The target is a bacterial chorismate mutase: MTVRCRGVRGATTCEANTREAILEATRELLEEMIAANGLTSDEIAGAFFTTTPDLNAEYPAVAARALGWSDTALLCGHEMAVPGGLAQCIRVLVLWNTTRNANELRHIYIRGARNLRPDLNR

The starting binder is a nanobody, numbered sequentially along its chain: QLQLVESGGGLVQAGGSLRLSCTASGSSSVMGWFRQGPGKEREFVASIRWDSPRTYYADSVKGRFTISRDNAKNTLYLQMNSLKSEDTAVYYCAALGLDENGKLRMHWGKGTRVTVSS

Backbone model:
Amino acid sequence: MTVRCRGVRGATTCEANTREAILEATRELLEEMIAANGLTSDEIAGAFFTTTPDLNAEYPAVAARALGWSDTALLCGHEMAVPGGLAQCIRVLVLWNTTRNANELRHIYIRGARNLRPDLNR
Amino acid sequence: QLQLVESGGGLVQAGGSLRLSCTASGSSSVMGWFRQGPGKEREFVASIRWDSPRTYYADSVKGRFTISRDNAKNTLYLQMNSLKSEDTAVYYCAALGLDENGKLRMHWGKGTRVTVSS
């Protein structure tokens, strides 16, 4: 089995623009991504977090550090403010070194983000 | 350390059913099942949260397997229906928990063997 760097996607929504709400929503999302894929932080090359501009009270990556991702490269930003997009949304892309094929990855969409569609064509 | 003990594996004919159980020594925010077939890597089967009805399934088992949890007994179940030969594997119970270094990761049971004969 060959190890390759694969992207695992996730998204959720947050009830309020507060530190506590952002960290709780992000923690829940990361827990589901870990559980669905069997992620371990030493296999993660890096993770990218975005929020919609209406969520700016805290960096979502703080939740990842609290889960023990202290050695993982983490980056946070705002997503493009495309009109009509889902509000109060937190997204993550995890770059995972794995022997799994791309179609074996479990992408996690929870809370209000369940309305999003996989929009990648293969 | 969080202890996970699986049971319920065995030999079953294709099209048959089995129910796996896993008893945990403590609570966990997410529990699940993985499996490892002969010559294959361990793969995700299903997961469930303890604090909500959220469940996730691998595409290969969706509609045939049902994960459930009895929080009072710290017990996780996997109901496996319409079993196929491809479902032959060692099934591992898994739970999120902190390791000795304070890092959140999946912890694994010893596994229970399921063999589906044609």

Every structure here, and every gain, loss or absence of change, is a computed estimate rather than a measurement.

What does R49Y do to the binder, whose Arg49 forms salt bridges with Glu31 and Glu32 on a target helix and also rests against Glu32? The mutant is a far poorer predicted binder than the starting design, which remains the incumbent, the best design so far. The calculation cannot place the mutant reliably, so there are no new contacts to read. Tyrosine is large but neutral, and the likely cost is the loss of a positive charge that pairs with two neighboring carboxylates.

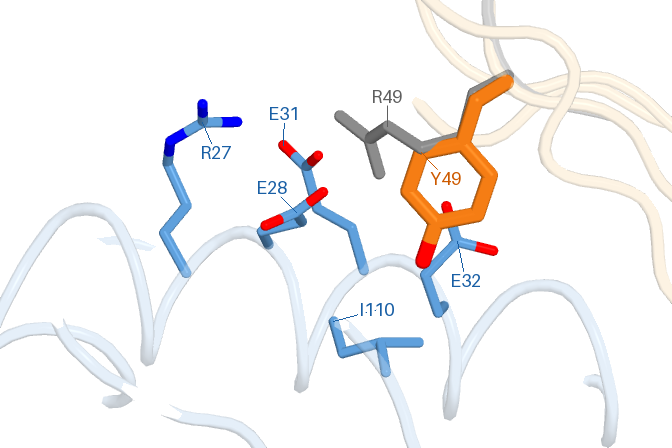
R49Y is laid onto the earlier design's pose, with the old side chain in gray, the new one in orange and target residues Arg27, Glu28, Glu31, Glu32 and Ile110 in blue. Throughout, dashed lines are the polar contacts of just the one model drawn; the discussion ignores those that don't recur across predictions.

How does a small polar side chain fare beside the same two glutamates, in R49S? Predicted binding is greatly reduced, and no dependable complex emerges. Serine can form hydrogen bonds, but it is uncharged and probably too short to reach the groups that arginine bridges.

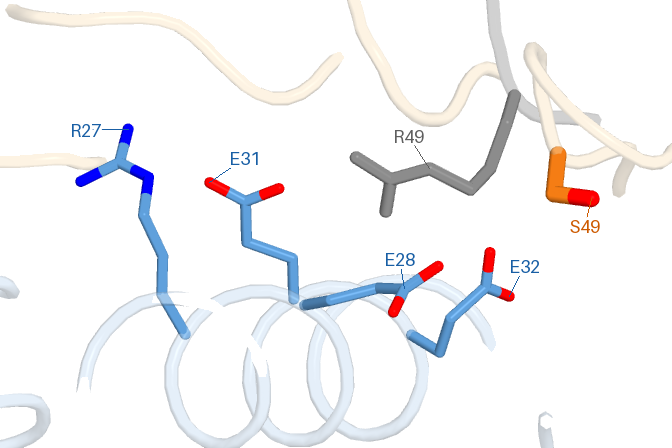
R49S is shown with target residues Arg27, Glu28, Glu31 and Glu32.

The binder's Arg54 makes a salt bridge with target Glu28, but also lies near the positive charges of target Arg111 and Arg114. What is the net effect of R54T, which removes both attraction and repulsion? It is strongly disfavored by the calculation, and the mutant's position on the target is uncertain. In this design, the salt bridge or the reach of arginine appears to be worth more than any relief from like charges.

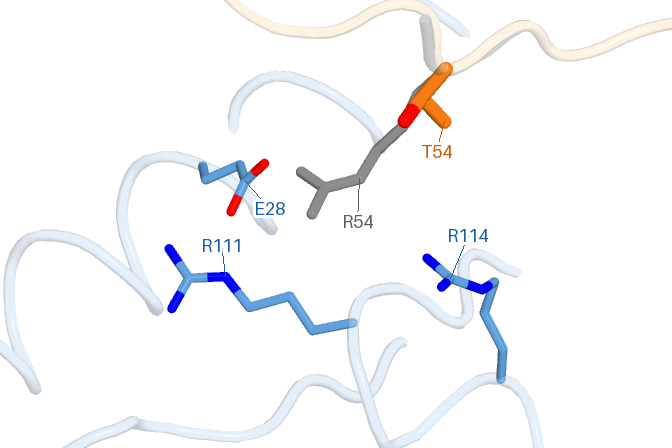
R54T is laid onto the earlier design's pose, near target residues Glu28, Arg111 and Arg114.

What happens when S29R replaces the binder's Ser29, which hydrogen bonds to target Glu31? Predicted binding is improved, and this mutant becomes the incumbent. Arg29 lies against Glu31 and forms a salt bridge with it, although it also comes near the like charge of target Arg27. Elsewhere, the binder loses the packing of Arg49 against target Glu32, the contact of Lys103 with target Gly68, and the backbone hydrogen bond from Leu104 to target Leu67. An added charge pair on the acidic helix plausibly outweighs these losses.

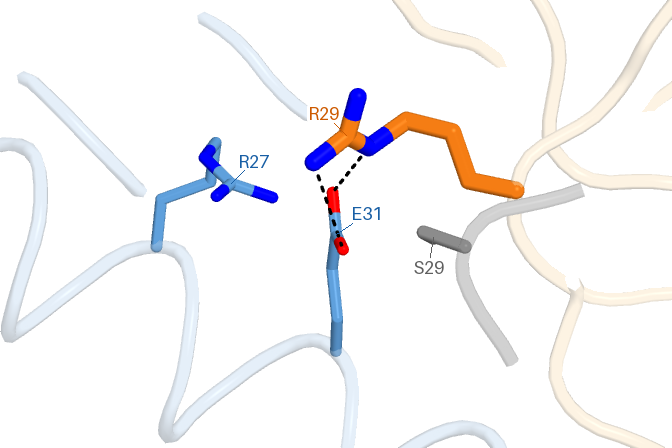
S29R is shown with target residues Arg27 and Glu31.

With Arg29 now in place, how does the binder respond to R49T, which replaces the arginine bridging target Glu31 and Glu32? The mutation is predicted to impair binding severely. Thr49 only grazes target Glu32 and Ala35, and a new backbone hydrogen bond between binder Tyr57 and target Arg106 does not make up the difference. Arg29 therefore seems to supplement Arg49 without being able to take over its role.

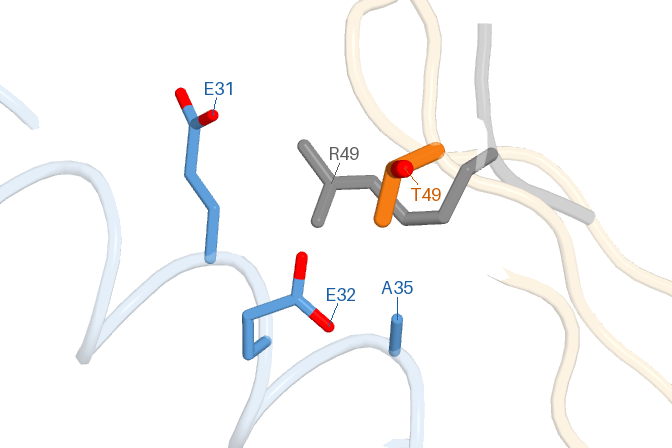
R49T is shown with target residues Glu31, Glu32 and Ala35.

The binder's Leu104 sits against target Leu67, so what follows from making it a glutamate with L104E? The result is a much poorer predicted binder, with no trustworthy placement on the target. Two leucines in contact shield each other from water. A carboxylate is costly to strip of water and gains little from a hydrocarbon neighbor, which may account for the drop.

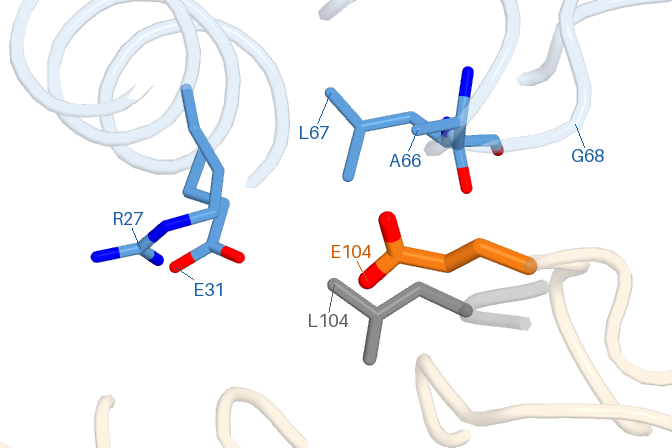
L104E is laid onto the earlier design's pose, with target residues Arg27, Glu31, Ala66, Leu67 and Gly68.

What does R49H achieve by offering histidine to target Glu31 and Glu32 in place of their arginine partner? The calculation heavily disfavors it and settles on no clear binding arrangement. Histidine is shorter than arginine and mostly uncharged near neutral pH. Like tyrosine, serine and threonine, it presumably lacks the combination of length and charge that suits this acidic pair.

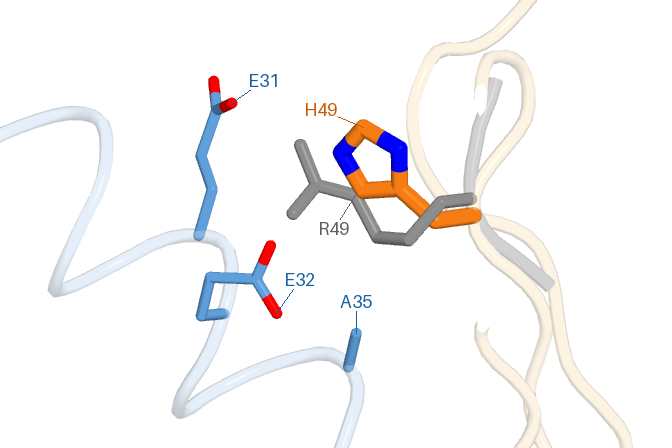
R49H is shown with target residues Glu31, Glu32 and Ala35.

The binder's Arg105 has no lasting contact with the target. What comes of giving it an aromatic ring, through R105Y? Predicted binding is sharply reduced, and the complex can no longer be modelled with confidence. The contacts do not explain this result, though an effect on the shape of the binder's own loop is possible.

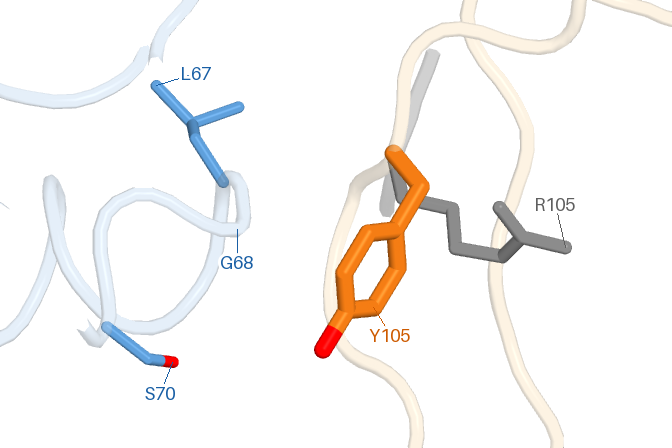
R105Y is laid onto the earlier design's pose, with target residues Leu67, Gly68 and Ser70.

And if the same unengaged arginine becomes glutamine, in R105Q? Predicted binding is essentially unchanged, so the incumbent keeps Arg105. The binder shifts on the target, and Gln105 comes to rest against target Thr40. Binder Glu41 gains a hydrogen bond to target Thr99, while binder Arg49 and Lys103 regain their packing against target Glu32 and Gly68, all without net benefit. The positive charge at 105 thus looks dispensable, which suggests that the trouble with tyrosine lies in its bulky, rigid ring.

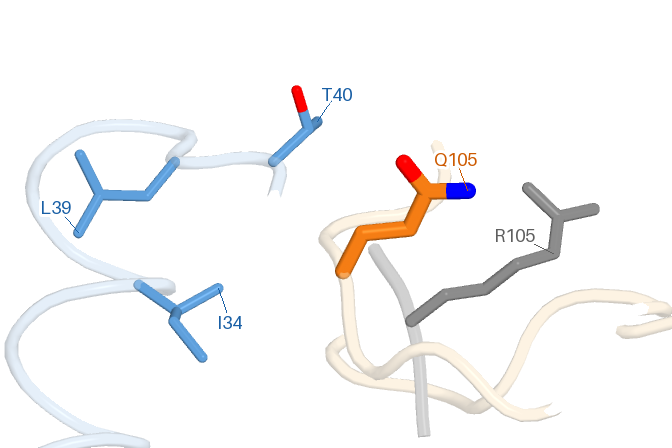
R105Q is shown with the old binder laid onto the new pose, beside target residues Ile34, Leu39 and Thr40.

Two binder residues meet at target Glu31: Arg29 packs and pairs with it, and Leu96 leans against it. How does R29G+L96A compare with the incumbent? It is a far poorer predicted binder, and its contacts cannot be assigned reliably. Shortening both side chains probably strips charge pairing and close fit from the same stretch of helix. Because the mutations come together, the share of each is unknown.

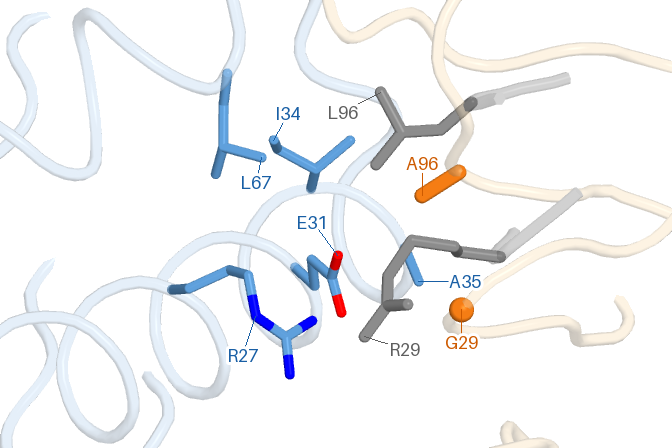
R29G+L96A is shown with target residues Arg27, Glu31, Ile34, Ala35 and Leu67.

What about R105E+M106L, given that binder Arg105 has no regular partner and Met106 only brushes target Ile34 and Leu39? The pair is favored by the calculation and joins S29R in the incumbent. The binder shifts, so that Glu105 lies against target Thr40 and hydrogen bonds to target Ser41, including its backbone. Leu106 fits against target Ile34, Ala35 and Gly38. Binder Phe34, Arg49 and Arg54 also gain packing against target Asn37, Glu32 and Ile110, respectively.

A carboxylate is a good hydrogen bond acceptor, and branched leucine may fit the nonpolar end of the helix more snugly than flexible methionine. Either could contribute, but neither mutation is tested alone, so the credit belongs to the pair.

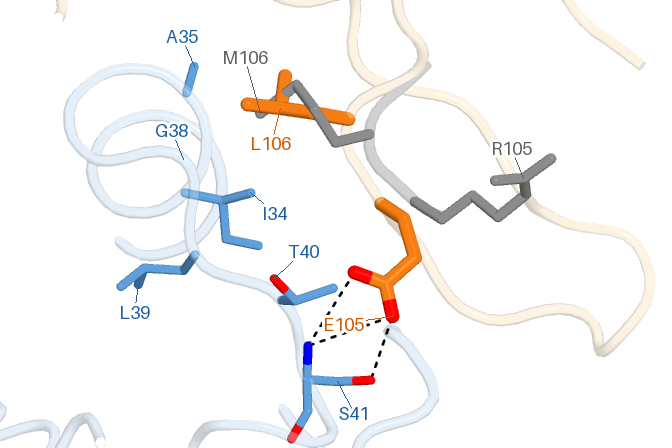
R105E+M106L is shown with the old binder laid onto the new pose, beside target residues Ile34, Ala35, Gly38, Leu39, Thr40 and Ser41.

The binder's Leu98 makes no persistent contact with the target. What does a tyrosine do there, in L98Y? The mutation is predicted to improve binding and is carried forward in the new incumbent. Tyr98 reaches target Leu67, and binder Leu104 picks up a contact with target Ile34. In exchange, binder Phe34 and Arg54 lose packing against target Gly38 and Glu32, and Glu105 loses its hydrogen bond to the backbone of target Ser41. The likely benefit is fuller burial of the hydrophobic surface of Leu67 and Ile34, with the longer ring reaching where leucine does not.

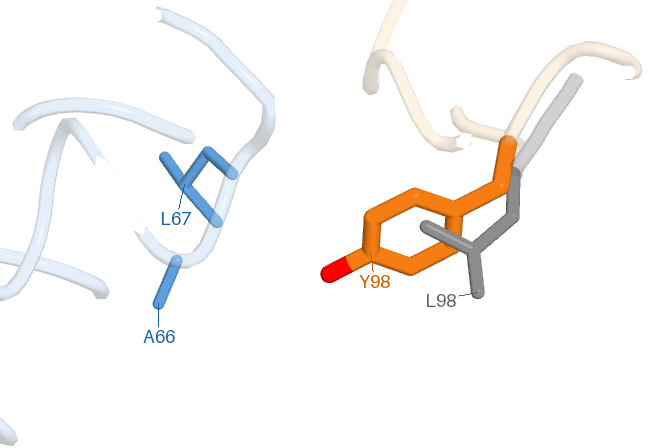
L98Y is shown with target residues Ala66 and Leu67.

What is the effect of V30E, at a binder valine that touches target Ala35? Predicted binding is greatly reduced, leaving no well-defined pose. Valine is a natural partner for alanine's methyl group. Glutamate would put a charge on that nonpolar spot, close to target Glu31 and Glu32, so poor solvation and repulsion are both plausible causes.

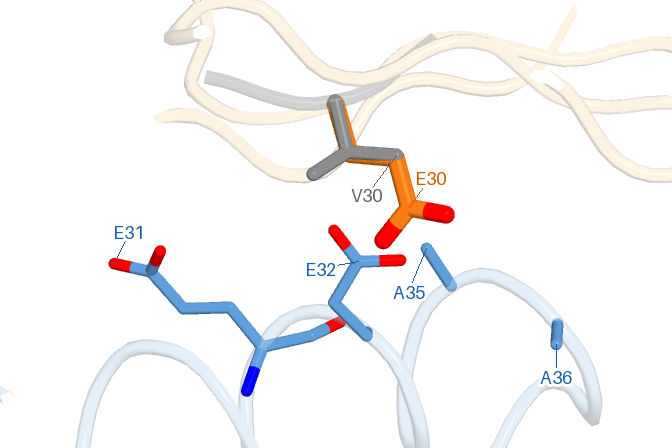
V30E is laid onto the earlier design's pose, with target residues Glu31, Glu32, Ala35 and Ala36.

The binder's Leu96 now nestles against target Glu31, Ile34 and Ala35. How does another arginine near the acidic helix fare, in L96R? It is strongly disfavored by the calculation, which finds no convincing way to dock it. Although Glu31 is close, this position seems to call for a nonpolar fit, and a long charged side chain would probably be crowded and cut off from water. Whether a charge helps depends on its immediate surroundings as well as its sign.

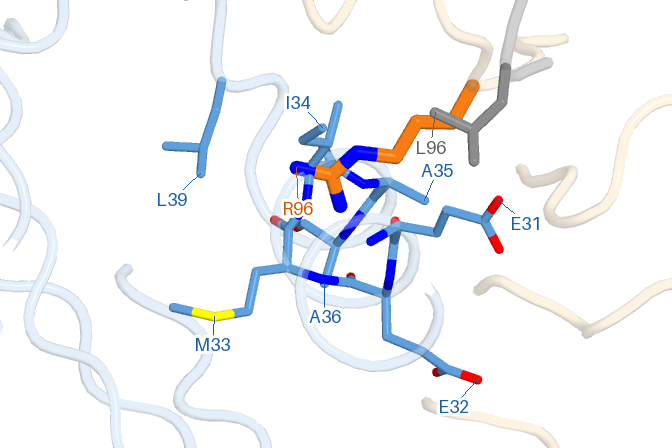
L96R is laid onto the earlier design's pose, with target residues including Glu31, Glu32, Ile34, Ala35 and Leu39.

In the incumbent, Arg49 pairs with target Glu31 and Glu32 and packs against the latter, while Arg54 rests on target Ile110 near the like charge of Arg114. What results from exchanging both in R49I+R54Y? The pair is predicted to impair binding severely, and the mutant's placement is unresolved. Loss of the Arg49 salt bridges could be enough, as every other replacement there suggests. The effect of Tyr54 cannot be separated from it.

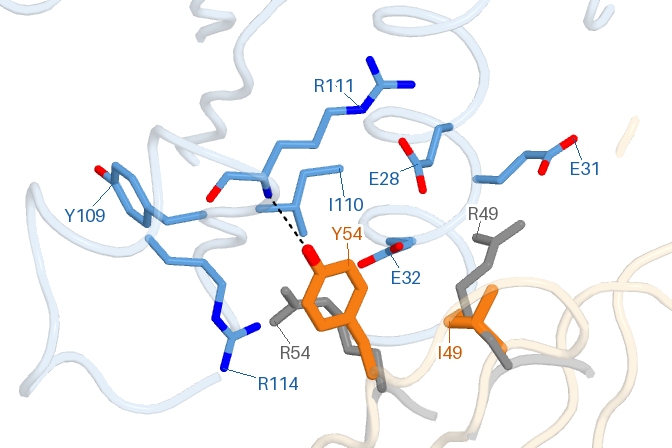
R49I+R54Y is shown with target residues including Glu28, Glu31, Glu32, Ile110 and Arg114.

How does the binder respond to L96Q+Y98G, which changes the leucine against target Glu31, Ile34 and Ala35 along with the tyrosine against target Leu67? This mutant is a much poorer predicted binder, with a complex too uncertain to interpret, and the incumbent stands. Glutamine brings a polar amide to a largely nonpolar contact, while glycine removes the ring and may loosen the loop. Either or both could be responsible.

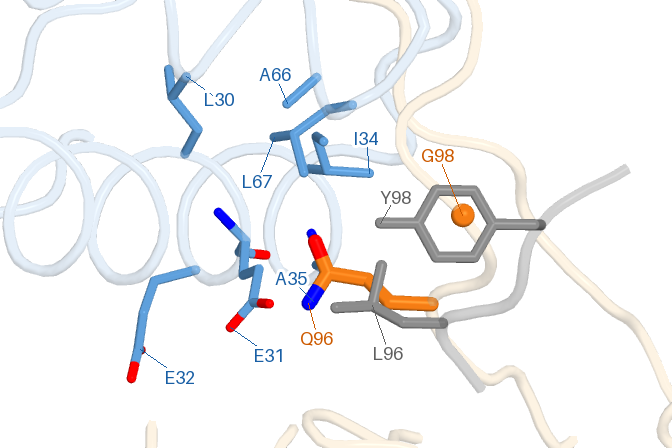
L96Q+Y98G is laid onto the earlier design's pose, with target residues including Glu31, Ile34, Ala35, Ala66 and Leu67.

The best design overall, a far better predicted binder than the start and one with a confidently modelled interface, carries S29R+L98Y+R105E+M106L: QLQLVESGGGLVQAGGSLRLSCTASGSSRVMGWFRQGPGKEREFVASIRWDSPRTYYADSVKGRFTISRDNAKNTLYLQMNSLKSEDTAVYYCAALGYDENGKLELHWGKGTRVTVSS

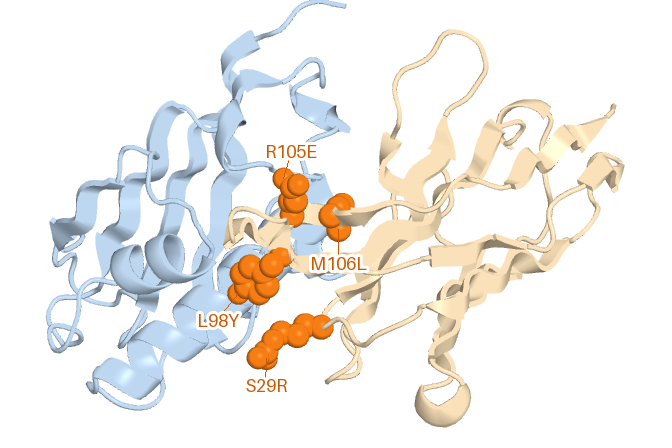
The whole final complex is shown with the target in pale blue, the binder in pale orange and the side chains of S29R+L98Y+R105E+M106L as orange spheres.

What, then, does this target want from a binder? The predictions favor long, positively charged side chains facing its acidic helix: binder Arg49 for target Glu31 and Glu32, and binder Arg29 as a second partner for Glu31. They also favor arginine over threonine at binder position 54, although its role moves from a salt bridge with target Glu28 to packing against Ile110.

Beside these charges, the predictions favor nonpolar cover for target Ile34, Ala35 and Leu67, supplied by binder Val30, Leu96, Leu104 and the ring of Tyr98. Glu105 and Leu106 are favored as a pair where the target helix runs into the loop bearing Gly38 and Thr40. Binder Glu41, Phe44, Tyr56 and Lys103 also touch the target in the final model, but no mutant tests them.

The calculations argue against neutral replacements for Arg49, against glutamate at binder position 30 or 104, and against arginine at 96 or tyrosine at 105. They also disfavor giving up Leu96 together with either Arg29 or Tyr98. The favored binder sets its arginines where they can reach the target's glutamates and keeps the adjoining hydrophobic contacts free of charge.